# Nanobody substitutions against 6,7-dimethyl-8-ribityllumazine synthase

The target is bacterial 6,7-dimethyl-8-ribityllumazine synthase: MSRFLIVEARFYDHLNDMLVAGARAALTAAGHQVDVITVPGALEIPGAIALADGAGDYDGYVGIGVVIRGETYHFEIVAGESARGIMALTMDGIAIGNGILTVENEQQALVRADPAQKDKGGEAAKAAIALLKLRERFGA

The starting nanobody, numbered sequentially along its chain, is: QVQLQESGGGLVQAGGSLRLSCAASGNISDIDYTGWYRQAPGKEREFVAAIFDRGRTYYADSVKGRFTISRDNAKNTVYLQMNSLKPEDTAVYYCASAATKYWGQGTQVTVSS

This is the structural model for those sequences.
Amino acid sequence: MSRFLIVEARFYDHLNDMLVAGARAALTAAGHQVDVITVPGALEIPGAIALADGAGDYDGYVGIGVVIRGETYHFEIVAGESARGIMALTMDGIAIGNGILTVENEQQALVRADPAQKDKGGEAAKAAIALLKLRERFGA
Amino acid sequence: QVQLQESGGGLVQAGGSLRLSCAASGNISDIDYTGWYRQAPGKEREFVAAIFDRGRTYYADSVKGRFTISRDNAKNTVYLQMNSLKPEDTAVYYCASAATKYWGQGTQVTVSS
């Protein structure tokens, strides 16, 4: 089967643990191998995916992180530019699921991260799988 | 496929204790996290506590200091020790992992005042 890389930024350990658990469960249920690496912040996730894809060891990727709005404009830069970076890579044909939560508070993040609730980590993993299947279908 | 079975609920007076059990069977190698949840009548199901395969634990604020989640790997069972129970802890308690697809029957906890 295929080999996936989860790239995570950990500011909220329990939320990241939940997101990674959901993503890993979805990938292993589909019969894929899963590795996990950690980067300093969500802004590094697109770059780490690009570096890993350039090395050629992985077929698909899941970005995982939690960005909770604070006092400053920093939230909007991190949320917007991390998503824009991932989108740019997917437009180049890299199979990526975006599991970076961008939320107003910790309770919103918990409901979304929890595999037994909204399971956004699992949803991101399924999106990555779907993009990889589309690449195969279209000969990419 | 992973199957989880809750047990250990019952009727208890406020201030009392109960220990719930979540026994796992099936493809248990797929479990890297087990969570406890509860649903009171007329309310949404809410997170209570979780334990991961490396032993990290997390608790909802409403239960911190009163509840303890633990794992016995030899028995493939996760426990929720509930101390200093309050009437607002009354609910059906469920366990789940990232690998489970469906909620089980749960186990009823009733805390009388």

All structures and outcomes here are computed predictions, and none has been measured.

## Y33F + R56I

Y33F + R56I gives a large predicted loss against the starting design. The variant cannot be placed reliably on the target.

In the starting binder, Tyr33 in CDR1 lies against target Ala21 and Pro115 and hydrogen-bonds to Asp114. Arg56 in CDR2 forms salt bridges with target Asp13 and Asp17. Phenylalanine lacks the hydroxyl and isoleucine lacks the charge, so either could be responsible.

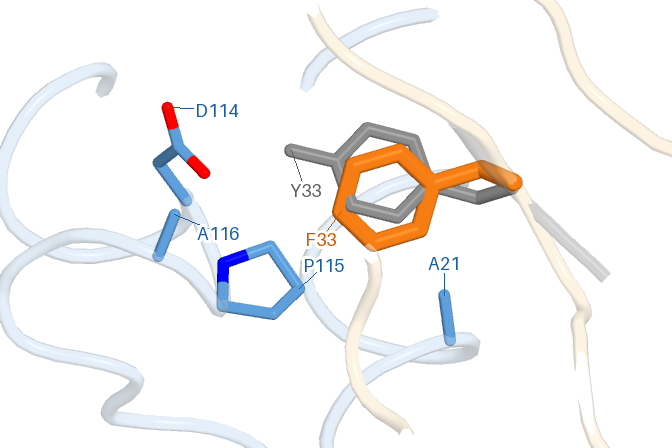
Y33F laid onto the earlier pose near target Ala21, Asp114 and Pro115, with the old side chain gray, the new one orange and target residues blue. Throughout, dashed lines are the polar contacts of just the one model drawn; the discussion ignores those that don't recur across predictions.

## R54S + R56K + Y58F

With R54S + R56K + Y58F, all in CDR2, predicted binding is improved, and this variant becomes the incumbent.

Binder position 54 has no lasting contact before or after. Lys56 keeps the salt bridge to target Asp17, though not Asp13, and remains near the like-charged Arg10. Phe58 rests on target His14 as tyrosine did.

Elsewhere, binder Tyr33 trades target Ala21 for Met18, binder Lys101 pairs with target Asp119, and binder Asp32 loses its bridge to target Arg24. These mixed changes don't clearly explain the gain.

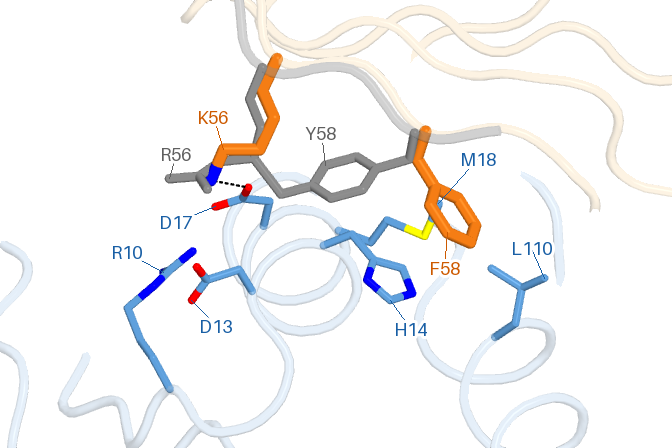
R56K and Y58F with target Arg10, Asp13, His14, Asp17 and Met18.

## D32E + K101P

D32E + K101P makes the modelled interaction stronger, and both substitutions are carried forward.

Asp32 in CDR1 only grazes target Ala21 and Arg24. Glutamate, one methylene longer, settles against both and restores the Arg24 salt bridge. Pro101 in CDR3 gives up the bridge to target Asp119, while the binder's framework Tyr37 gains contact with target Gln117. Better reach at position 32 is a plausible cause, though the proline may contribute.

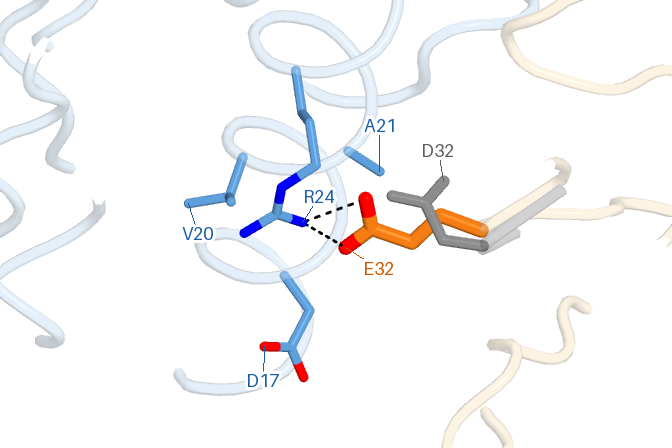
D32E beside target Ala21 and Arg24.

## E32W + F52L

Predicted binding is essentially unchanged by E32W + F52L, so the incumbent stays.

Trp32 exchanges the Arg24 salt bridge for nonpolar contact with target Ala21, Ala25 and Pro115. In CDR2, Phe52 covers target Asp17 and Met18, whereas Leu52 touches Ala21. The pose shifts, and binder Tyr33 leaves target Met18 while leaning onto Asp114 and Ala116. Gains and losses may be cancelling.

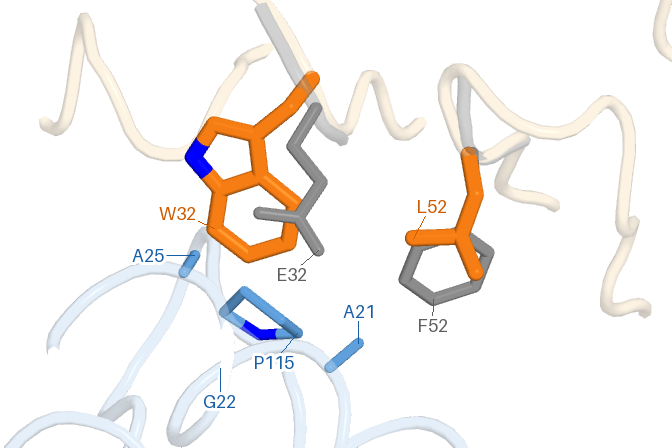
E32W and F52L near target Ala21, Ala25 and Pro115, with the old binder laid onto the new pose.

## Y33L + F58I

Y33L + F58I weakens the modelled interaction sharply and is not kept.

Leu33 still touches target Pro115 and swaps Met18 for Ala21, but its side chain cannot hydrogen-bond to Asp114. Ile58 keeps target His14 and adds Met18. Since position 58 loses no contact, removing the binder's tyrosine is the likelier cause.

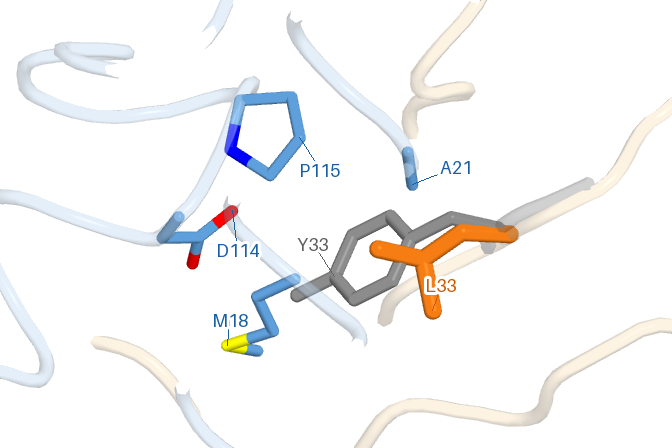
Y33L among target Met18, Ala21, Asp114 and Pro115.

## F58P + A98Y

For F58P + A98Y, the result is a large predicted loss. No dependable binding arrangement emerges.

In the incumbent, Phe58 meets target His14 and the small Ala98 of CDR3 sits against target Pro115. Proline could distort the binder strand at 58, and tyrosine may be too large at 98.

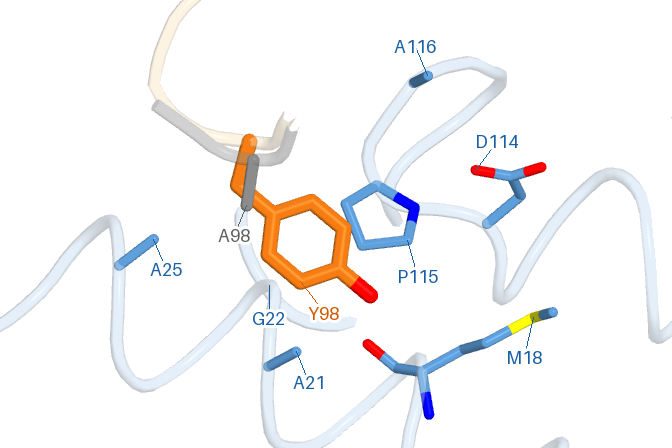
A98Y laid onto the earlier pose near target Ala21, Asp114 and Pro115.

## E32D + Y33W + K56R

Under E32D + Y33W + K56R, predicted binding is greatly reduced. The variant's position on the target is uncertain.

Asp32 and Arg56 both formed salt bridges in the starting design, so suspicion falls mainly on Trp33. Its larger ring may not fit against target Met18 and Pro115 while keeping the hydrogen bond to Asp114. The reversions could add to the loss.

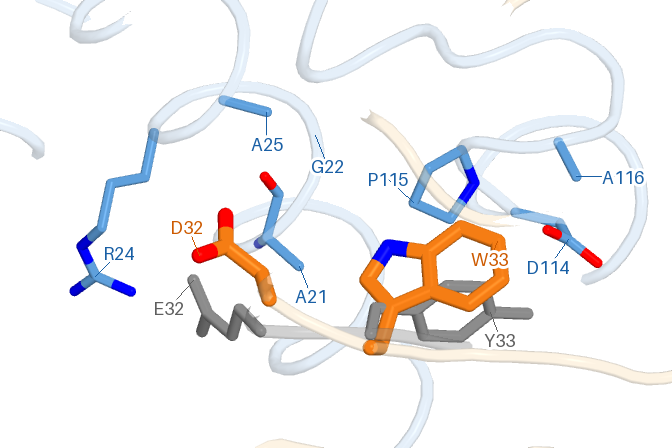
Y33W and E32D laid onto the earlier pose near target Ala21, Arg24, Asp114 and Pro115.

## F52I + A98M

F52I + A98M brings a large predicted loss, with no convincing docked structure.

Isoleucine removes the flat ring that covers target Asp17 and Met18, and methionine adds length beside target Pro115. Both enlargements of binder Ala98 accompany large losses, which suggests limited room, although neither is tested alone.

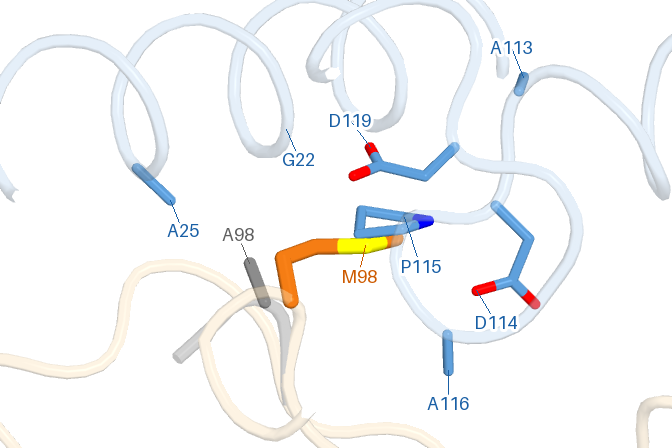
A98M laid onto the earlier pose near target Asp114, Pro115 and Ala116.

## Y33W + F52H

With Y33W + F52H, the modelled interaction gets much weaker, and the incumbent stands.

Trp33 contacts target Met18, Ala21, Asp114 and Pro115 but makes no hydrogen bond to Asp114. The more polar His52 keeps target Asp17 and loses Met18. The pose shifts, and binder Tyr37 parts from target Gln117. Broader contact at 33 apparently cannot compensate.

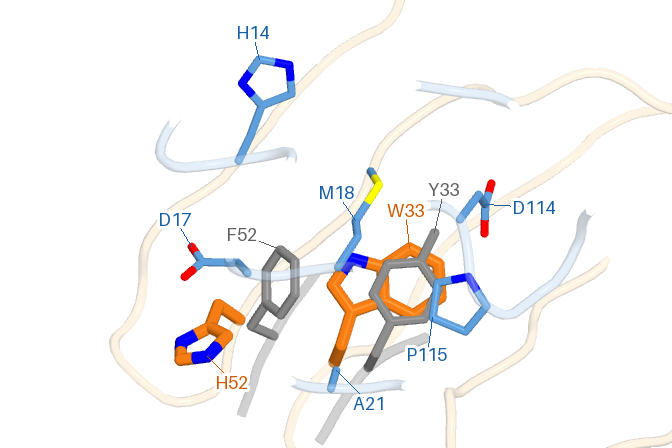
Y33W and F52H with target Asp17, Met18, Asp114 and Pro115.

## E32F + F58L + A96Y

E32F + F58L + A96Y leaves predicted binding about the same, and none of the three is adopted here.

Phe32 lies along the target helix at Ala21, Arg24, Ala25 and Thr28, while binder Asp53 takes over the Arg24 salt bridge. Leu58 touches target Met18 as well as His14. In CDR3, Ala96 only brushes target Ala116, but Tyr96 presses against it and Pro115, hydrogen-bonding to the latter's backbone.

These additions may be offset elsewhere: binder Tyr33 loses its hydrogen bond to target Asp114, and framework Tyr37 and Phe47 lose target Gln117 and Leu110, respectively. Losing that hydrogen bond therefore does not always bring a net predicted loss.

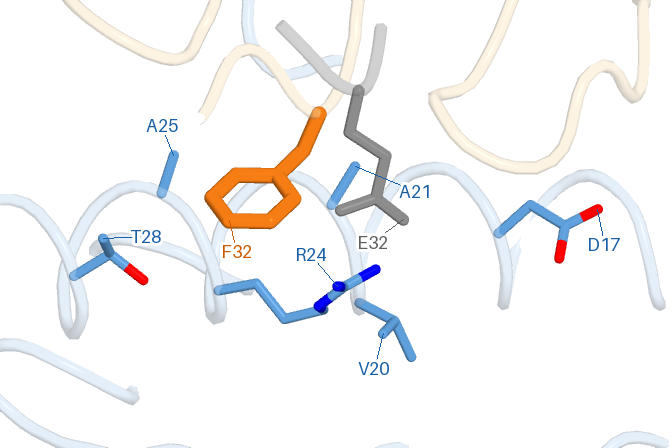
E32F beside target Ala21, Arg24, Ala25 and Thr28.

## E32G + F52Y

Predicted binding falls steeply with E32G + F52Y. The prediction does not settle on a trustworthy complex.

Glycine removes the side chain that meets target Ala21 and Arg24, and may loosen CDR1. Tyr52 adds a hydroxyl near target Asp17 and Met18, where it may be hard to accommodate. The two effects cannot be separated.

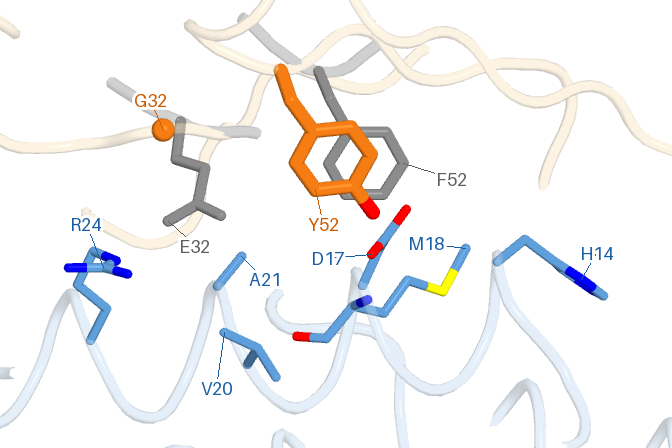
F52Y and E32G with target Asp17, Met18, Ala21 and Arg24.

## Y33A + F58Y

The outcome of Y33A + F58Y is a large predicted loss. No placement of this binder is well supported.

Tyr58 already sat against target His14 in the starting design, making Ala33 the stronger suspect. Alanine lacks both the ring that meets target Met18 and Pro115 and the hydroxyl that can bond to Asp114.

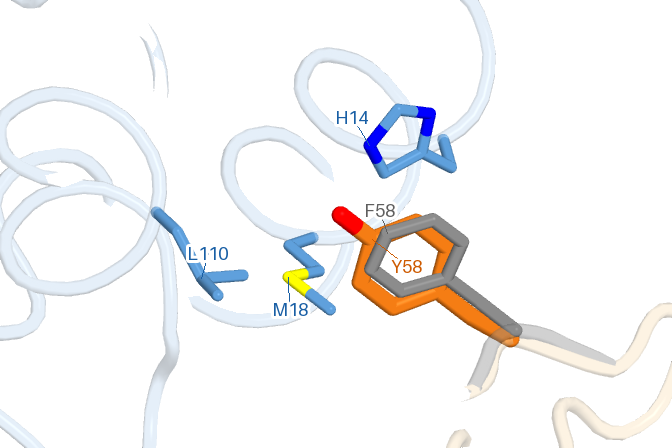
F58Y laid onto the earlier pose near target His14, Met18 and Leu110.

## E32I + F58L

E32I + F58L yields a predicted gain and becomes the incumbent.

Ile32 gives up the salt bridge but fits against target Ala21, Arg24 and Ala25, and binder Asp53 pairs with Arg24 instead. Alanines leave a shallow nonpolar surface on a helix, which plausibly suits a hydrophobic side chain.

Leu58 adds target Met18 to His14. Binder Phe52 gains target Ala21 and binder Lys56 nestles against target Asp17, although binder Phe47 loses target Leu110. Unlike in the Phe32 variant, binder Tyr33 keeps its hydrogen bond.

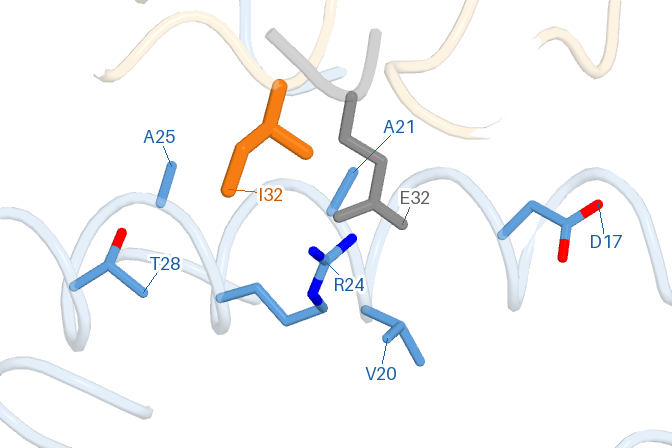
E32I beside target Ala21, Arg24 and Ala25.

## I32Y + F52I + A99E

With I32Y + F52I + A99E, predicted binding is reduced, so the incumbent is retained.

Tyr32 contacts target Arg24, Ala25 and Thr28 but leaves Ala21. Ile52 holds only target Asp17, losing Met18 and Ala21. In CDR3, Ala99 makes a backbone-to-backbone hydrogen bond with target Pro115, whereas Glu99 lacks it and merely skims Ala25. All three positions give something up, so the cause may be shared.

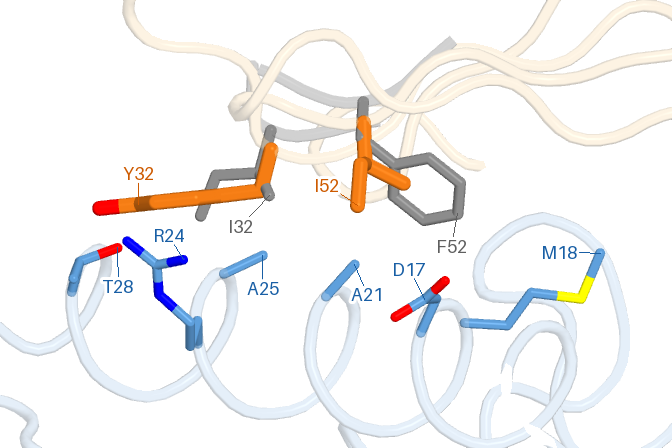
I32Y and F52I with target Asp17, Met18, Ala21, Arg24, Ala25 and Thr28.

## L58F + T100S

L58F + T100S makes no appreciable difference to predicted binding and is not carried forward.

Phe58 touches target His14 and Met18 just as leucine does, and CDR3 position 100 makes no persistent contact either way. Binder Lys56 loses some snugness against target Asp17. Leucine and phenylalanine look interchangeable here, suggesting that the gain from E32I + F58L owes more to Ile32.

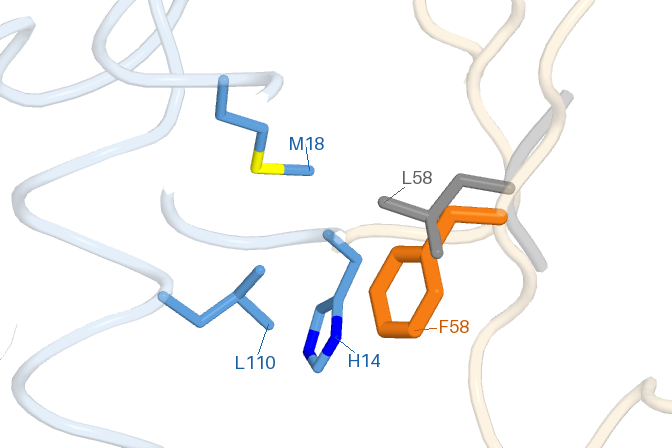
L58F with target His14, Met18 and Leu110.

## The resulting design

The best design carries D32I + R54S + R56K + Y58L + K101P, with a confidently modelled interface and a large predicted gain over the start. Its sequence is: QVQLQESGGGLVQAGGSLRLSCAASGNISDIIYTGWYRQAPGKEREFVAAIFDSGKTLYADSVKGRFTISRDNAKNTVYLQMNSLKPEDTAVYYCASAATPYWGQGTQVTVSS

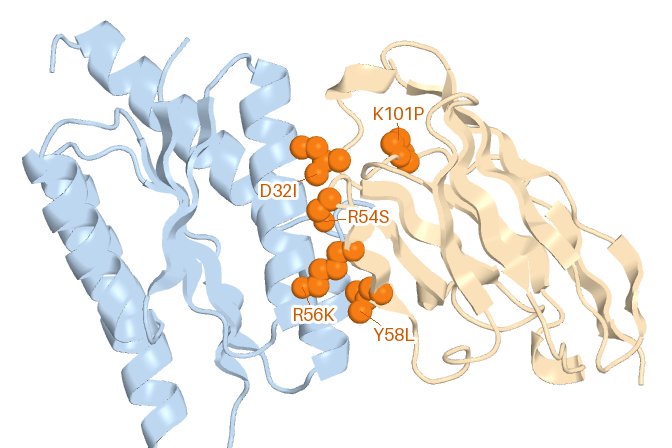
The whole final complex, with the target pale blue, the binder pale orange and side chains that differ from the start as orange spheres.

## What this target wants from a binder

The predictions favor covering the target's helical surface from His14 to Ala25 together with its Asp114 to Gln117 loop. Binder Tyr33 spans both, with its ring on Met18 and Pro115 and a hydrogen bond to Asp114. Every variant replacing it shows a large predicted loss, though always alongside other substitutions. Binder Tyr37 also bonds to Asp114, and the backbone of binder Ala99 bonds to Pro115.

Along the helix, the favored binder side chains are hydrophobic: isoleucine at 32, phenylalanine at 47 and 52, and leucine or phenylalanine at 58. Complementary charges flank them, with binder Asp53 facing target Arg24 and binder Lys56 facing target Asp17.

The predictions argue against replacing Tyr33 and, more tentatively, against enlarging Ala98, putting isoleucine or a polar ring at 52, or using glycine at 32 or proline at 58. Extra contact from bulky rings brings no net predicted gain in variants that also give up existing interactions.